# Substitutions in a minibinder against a RidA family protein

Target, a RidA family protein from Kordiimonadales: MRVSNPLARLRMGGVFAALLLMISNVATADGSRQTATPIIPDAQWQKIYEDYGFSPALLIGDTVHVSGIIVRLKGEGTYEERYAAGLRGTFAFLERLIEPTGATLDDIIEMTSFHTDIAKQLPTILSVRKSLMNKPHPAWTAVGTTGLADPNGQTEIKFLIKLKPRATNVGR

Starting minibinder: MESPFEELLDDFQNMTGFSLPPDLIADYREIYDDYMNSDQSEEDEEEYLRRLSEFHDKVMAAR

Structure prediction before any mutation:
């Protein structure tokens, strides 16, 4: 006997219902990451997400986890001027990336920066960061490294963002 | 000031961690320009995504 509708057999007993629950349980992806939302600004970044297998940013609960962003030298001039321009470019990209969440740079609660030359780079990144953010300052760890994935990279920065509570301050 | 494509290229390289050689930059620019100058219909977007997949394969092979 061939059954054209697999659900037609569900009436026959609780054993079949228990078996369906067992099958469902085996096939379900149920880790904590399954409750997270990738932050993907446009169709190009959707394709990068699919092909490179990482989220540009990942929202879970009220926190946004941003993938590391490499700072490269930009423009003309001294090393310091080109490094500062690269930093401003990185923060500008971060602003565009997190815009869908309603977050701003003042919602950054933690930065971790990996430096190819920390002694040379630290004064400039401090100055640029302070020019872009209001107090209180974010938590910050800065360390030296022997290299980044891109040999042209000067610094890589990982950001953690906490979203503002939903607005309850109407009229303040 | 950077053009919209130069900004896109910087964002791509900084997030993926790979500086593109000139021939791949040219490919990426062509794909971007063709889509941005199109009507951006559902059909245009499908073609754009197909070309991006081929481009990503080339980038991975060039690493």
């Amino acid at each position: 006997m061939r059954v054209s509708n697999p659900l037609a057999r569900l009436r026959m007993g609780g054993v079949f219902a228990a078996l369906l629950l067992m099958i469902s349980n085996v096939a379900t992806a149920d880790g904590s990451r399954q409750t997270a939302t990738p932050i993907i600004p446009d169709a190009q970044w959707q394709k990068i997400y699919e092909d490179y297998g990482f989220s540009p940013a990942l929202l879970i609960g009220d926190t946004v986890h941003v993938s590391g962003i490499i700072v490269r030298l930009k423009g003309e001039g001294t090393y310091e001027e080109r490094y500062a321009a690269g930093l401003r470019g990185t923060f500008a990209f971060l602003e565009r990336l997190i815009e869908p969440t309603g977050a701003t740079l003042d919602d950054i609660i933690e930065m971790t920066s990996f430096h190819t030359d920390i002694a040379k780079q630290l004064p400039t990144i401090l100055s640029v960061r302070k020019s872009l953010m209001n107090k209180p300052h974010p938590a910050w760890t800065a360390v030296g490294t022997t290299g980044l994935a891109d040999p042209n990279g000067q610094t890589e920065i990982k950001f953690l963002i906490k979203l503002k509570p939903r607005a309850t301050n109407v009229g303040r | 000031m950077e053009s919209p494509f130069e900004e896109l290229l910087d964002d791509f390289q900084n997030m993926t961690g790979f500086s593109l050689p000139p021939d791949l930059i040219a490919d990426y620019r062509e794909i971007y320009d063709d889509y941005m100058n199109s009507d951006q219909s559902e059909e245009d977007e499908e073609e754009y995504l197909r070309r991006l997949s081929e481009f990503h394969d080339k980038v991975m092979a060039a690493r």

All structures and binding outcomes here were predicted in silico, not measured.

## 1. E2->R/E7->Y

Edited by E2->R/E7->Y, the binder was predicted to bind less strongly, so the starting design remained the baseline. Loop residue E2 had formed a salt bridge with target K74, whereas arginine put a like charge beside it. In helix 1, E7 had rested against target R96 and paired with its charge, while tyrosine found no steady partner. Removing acids near these basic residues probably hurt, though neither substitution could be blamed alone.

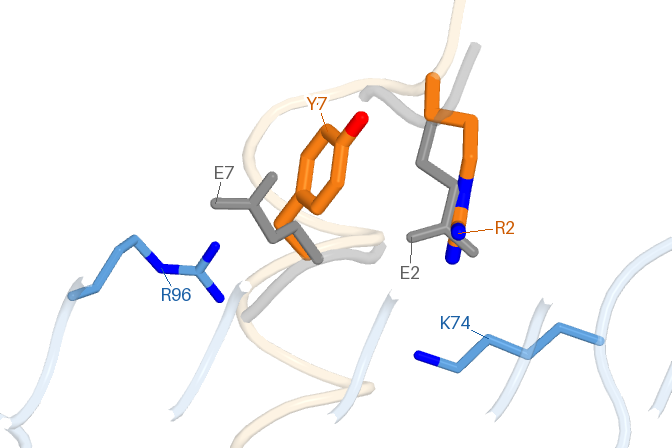
E2->R/E7->Y with target K74 and R96, showing old side chains in gray, new ones in orange and target residues in blue. Dashes in these pictures mark polar contacts in a single prediction; some don't hold up in repeat predictions, and the text doesn't count them.

## 2. L8->R

When L8->R was made in helix 1, predicted binding was better. Leucine had only leaned on target Q44. Arginine kept that contact, hydrogen-bonded to Q44 and formed a salt bridge with target D42, so it seemed better suited to this polar patch. Binder F12 also gained packing against target Y52, while binder S53 lost its hydrogen bond to target K47. This candidate became the baseline.

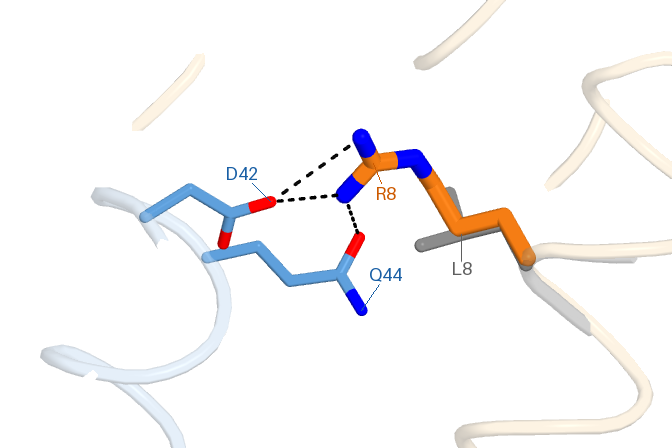
L8->R with target D42 and Q44.

## 3. D11->S

Were D11->S adopted, the target was expected to be held more weakly. In helix 1, D11 had lain against target F93 and formed a salt bridge with target R96. Serine kept only the F93 contact, and binder E7 lost its hold on R96 too. The missing negative charge was the likely cause, and D11 stayed.

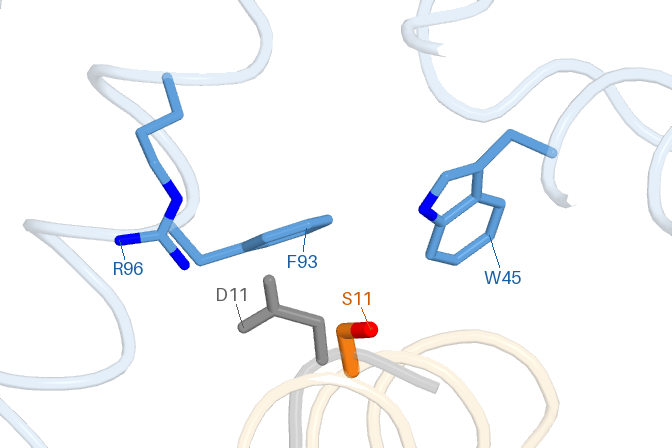
D11->S with target W45, F93 and R96.

## 4. E7->D

With E7->D applied, modelled binding was reduced. Aspartate preserved the charge but only grazed target K74 and R96, giving up glutamate's packing and salt bridge with R96. The bridge from binder E2 to target K74 also disappeared. Being a methylene shorter, aspartate probably lacked the necessary reach. The baseline stood.

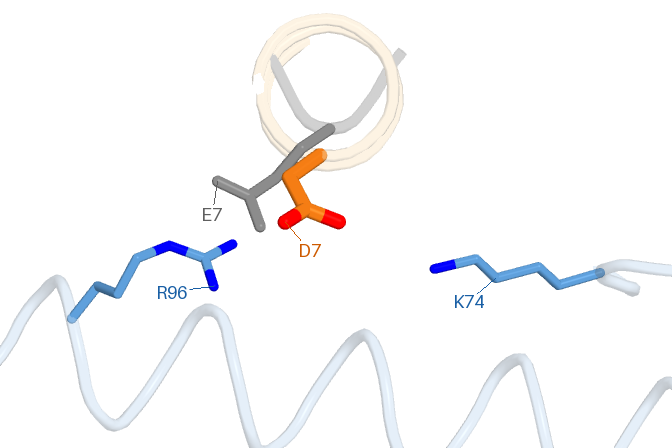
E7->D with target K74 and R96.

## 5. D11->N

The binder bearing D11->N was predicted to engage the target far less tightly than the baseline did. Asparagine, similar in size to aspartate but neutral, still met target F93 but lost the salt bridge to target R96. This again pointed to charge, although the contacts did not explain why the penalty exceeded serine's. D11 was retained.

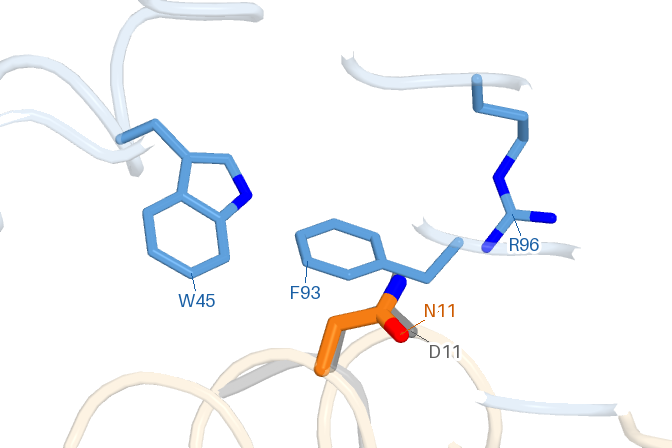
D11->N with target W45, F93 and R96.

## 6. R8->K/D10->P

The computed effect of R8->K/D10->P was to weaken binding greatly. Binder R8 had engaged target D42 and Q44, and binder D10 had paired with target K74. The candidate could not be placed reliably on the target and was dropped. Proline lacks a backbone amide hydrogen and may have disrupted helix 1, but its effect was not separated from lysine's.

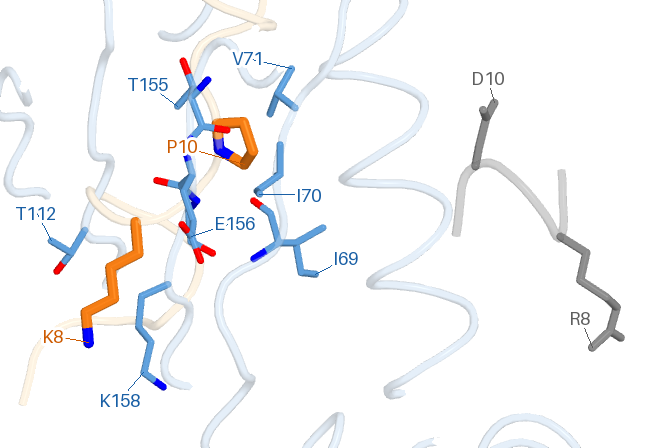
R8->K/D10->P laid onto the earlier design's pose, with target residues including I69, I70, V71 and E156.

## 7. M15->K/G17->N

Once edited by M15->K/G17->N, the binder was expected to bind far less strongly. In helix 1, M15 had filled a largely hydrophobic pocket of target W45, F54, P56, S67, I69 and F93. Loop residue G17 had shared a backbone hydrogen bond with target D150. No trustworthy binding arrangement emerged for the candidate. Burying a charge, losing glycine's backbone freedom, or both could have been responsible. Neither substitution was kept.

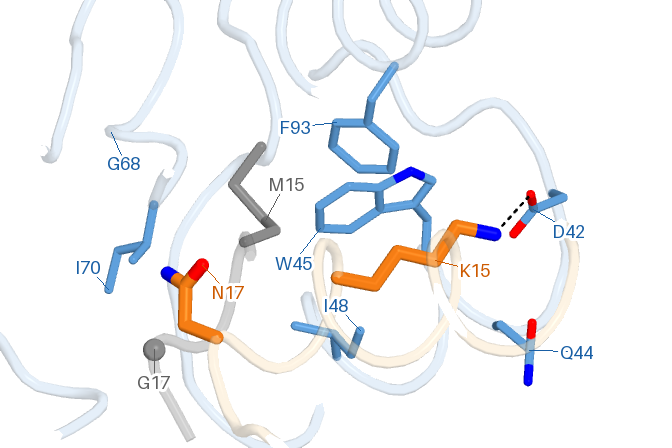
M15->K/G17->N with target residues including W45, I48, I70 and F93.

## 8. Y28->K

When Y28->K was made in helix 2, binding was computed to be better. Lysine preserved the hydrogen bond to target Q44 without the ring's packing. In helix 3, L52 shifted its contact from target Q44 to K47, and S53 gained hydrogen bonds to target K47 and D51. Binder R8 lost its hydrogen bond to Q44. Removing the bulky ring may have let helix 3 settle more favorably. This candidate became the baseline.

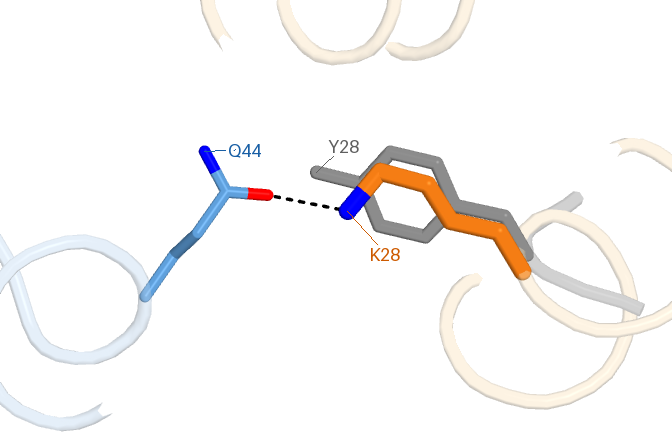
Y28->K with target Q44.

## 9. F12->P

Were F12->P adopted, the predicted hold on the target would be far weaker. In helix 1, F12 had nestled against target I48 and Y52, whereas the proline candidate had no dependable placement. The substitution removed an aromatic surface and probably distorted the helix, and either could have mattered. F12 stayed.

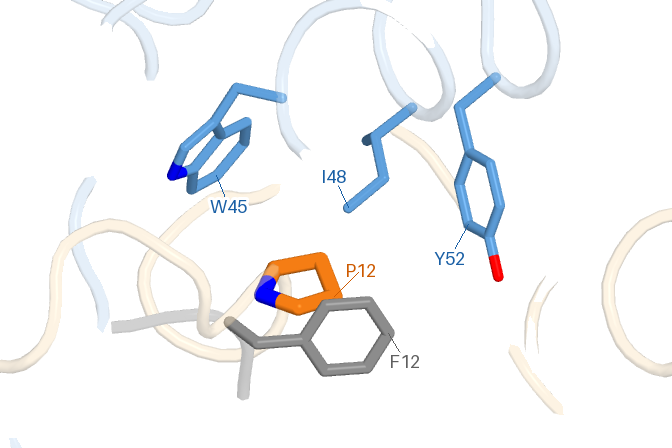
F12->P with target W45, I48 and Y52.

## 10. N14->S/L49->G

With N14->S/L49->G applied, predicted binding was enhanced. In helix 1, serine kept the backbone-to-backbone hydrogen bond with target I70 and traded asparagine's packing for a further hydrogen bond to that backbone. In helix 3, glycine gave up most of leucine's contact with target K47, while binder Y48 came to rest on target A43. Either local change could have helped, and both substitutions entered the baseline.

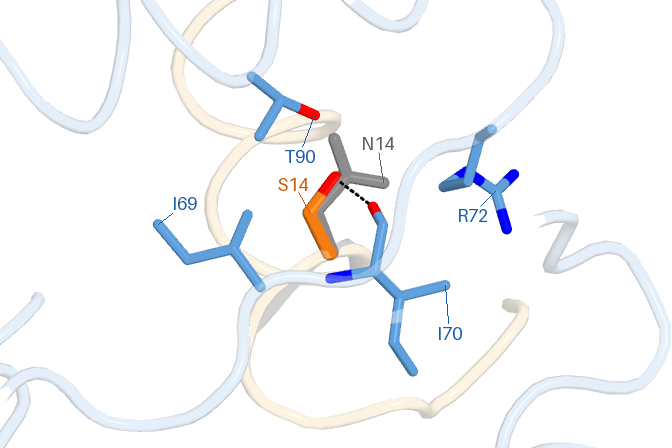
N14->S with target I69, I70, R72 and T90.

## 11. S3->L

The binder bearing S3->L was modelled as engaging the target about as tightly as the baseline did. Loop residue S3 had lacked a steady partner. Leucine reached target R96, but binder E7 lost its packing and salt bridge there. Gains and losses may have cancelled, and the substitution was not carried forward.

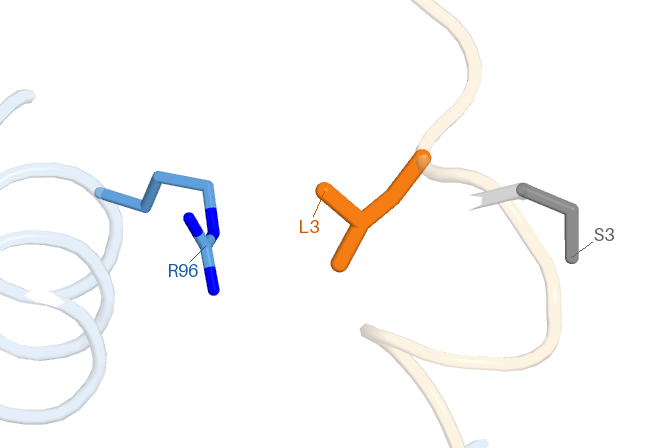
S3->L with target R96, the old binder laid onto the new pose.

## 12. G49->F

What G49->F did to predicted binding was weaken it. Where glycine had only brushed target K47, phenylalanine lay against both A43 and K47. However, binder Y48 lost target A43, and binder F18 lost target Y52. The large ring seemed to gain its contacts at the expense of others, and G49 stayed.

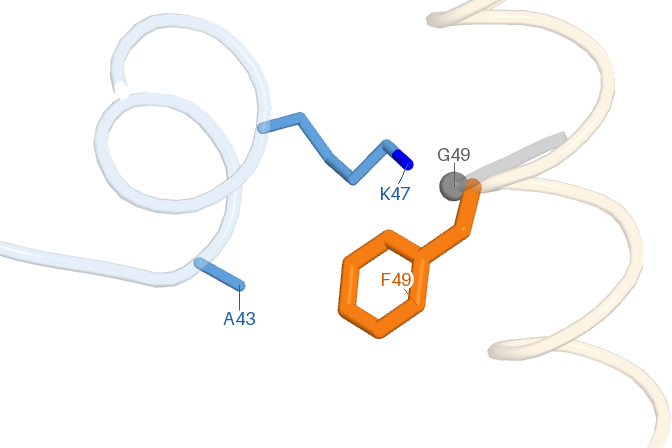
G49->F with target A43 and K47.

## 13. R8->Y/D11->H

Edited by R8->Y/D11->H, the binder was computed to bind far less strongly. R8 by now only skimmed target D42 and Q44, whereas tyrosine packed against Q44 and hydrogen-bonded to it. Histidine kept the contact with target F93 but lost the salt bridge to target R96. That loss matched the earlier D11 replacements, although a contribution from tyrosine could not be excluded. The baseline stood.

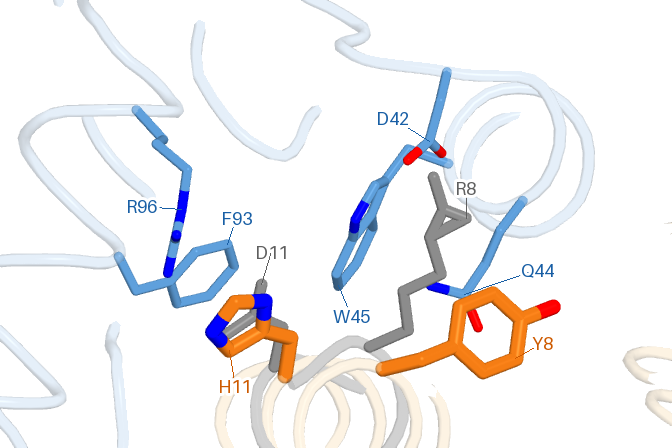
R8->Y/D11->H with target D42, Q44, W45, F93 and R96.

## 14. D57->K

When D57->K was made in helix 3, expected binding was comparable. Neither side chain made steady contact with the target, which probably explained why the charge reversal was tolerated. Contacts shifted elsewhere without a clear net effect, and the substitution was not kept.

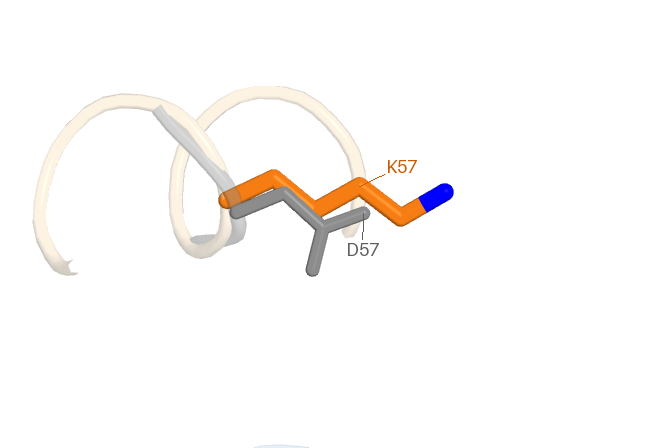
D57->K, with no target residue close enough to be drawn.

## 15. E2->M

Were E2->M adopted, the target was predicted to be held about equally tightly. Methionine lost the salt bridge to target K74 and found no lasting replacement. That bridge therefore appeared dispensable, perhaps because a charge pair at a loose chain end contributes little. The baseline kept E2.

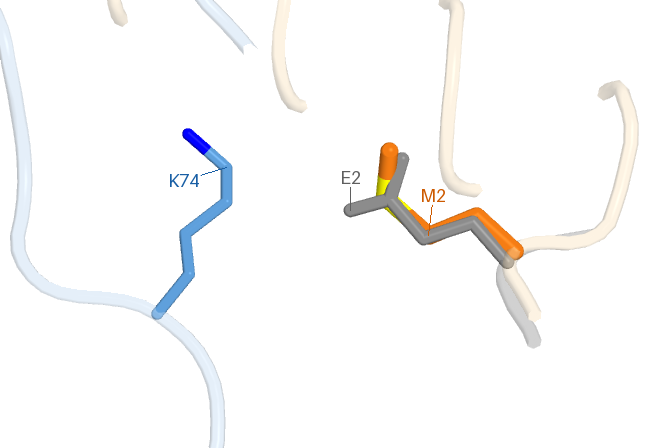
E2->M with target K74.

## 16. H56->A

With H56->A applied, computed binding was sharply reduced. From helix 3, histidine had packed against target K47, I48, D51 and Y52, with a hydrogen bond to D51 and a backbone hydrogen bond to Y52. Alanine touched only K47, and binder F12, T16 and F18 all lost target Y52. H56 thus seemed to support the surrounding packing as well as its own, and it was retained.

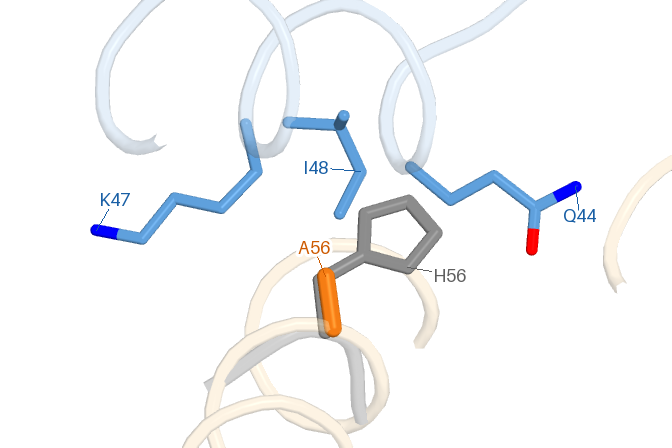
H56->A with target Q44, K47 and I48, the old binder laid onto the new pose.

## 17. S53->E

The binder bearing S53->E was expected to engage the target less tightly than the baseline did. In helix 3, serine had hydrogen-bonded to both target K47 and D51. Glutamate formed a salt bridge with K47 but pressed its negative charge close to D51. Repulsion probably outweighed the new pairing, and S53 stayed.

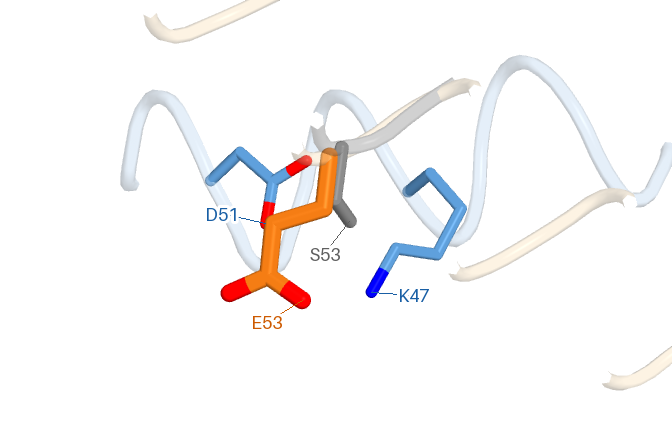
S53->E with target K47 and D51.

## The final design and what the target favors

The best design was candidate 10, which carried L8->R/N14->S/Y28->K/L49->G relative to the start. It was predicted to bind far better than the starting design, with a confidently modelled interface.

Final sequence: MESPFEERLDDFQSMTGFSLPPDLIADKREIYDDYMNSDQSEEDEEEYGRRLSEFHDKVMAAR

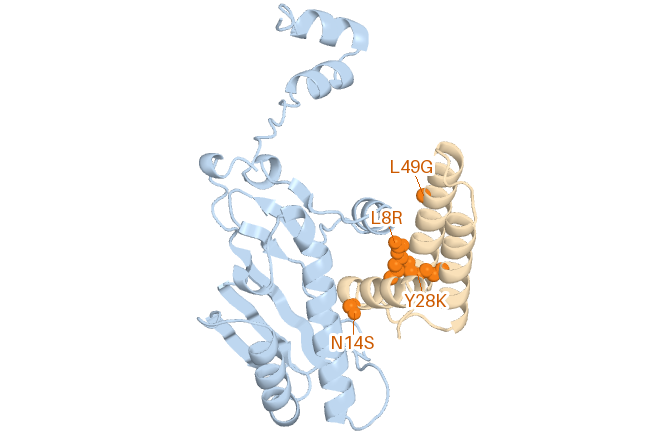
The whole final complex, with the target in pale blue, the binder in pale orange and side chains that differ from the start as orange spheres.

On binder helix 1, the predictions favor acids facing target R96: aspartate at position 11, where every replacement fared worse, and the longer glutamate at 7. They also favor keeping hydrophobic M15 in the pocket around target W45, F54 and F93, and aromatic F12 against target I48 and Y52, although neither was tested with a conservative replacement. On helix 3, they favor histidine at 56 for combined packing and hydrogen bonding, and a small neutral hydroxyl at 53 between target K47 and D51.

Near target D42 and Q44, the predictions favor long basic side chains at binder positions 8 and 28. Serine at 14, bonded to the backbone of target I70, and glycine at 49 were favored as a pair. Binder positions 2, 3 and 57 each tolerated a substitution without benefit. The predictions argue against an acid beside target D51 and a bulky ring at binder position 49, and probably against proline within helix 1 or a charge in the pocket that holds M15.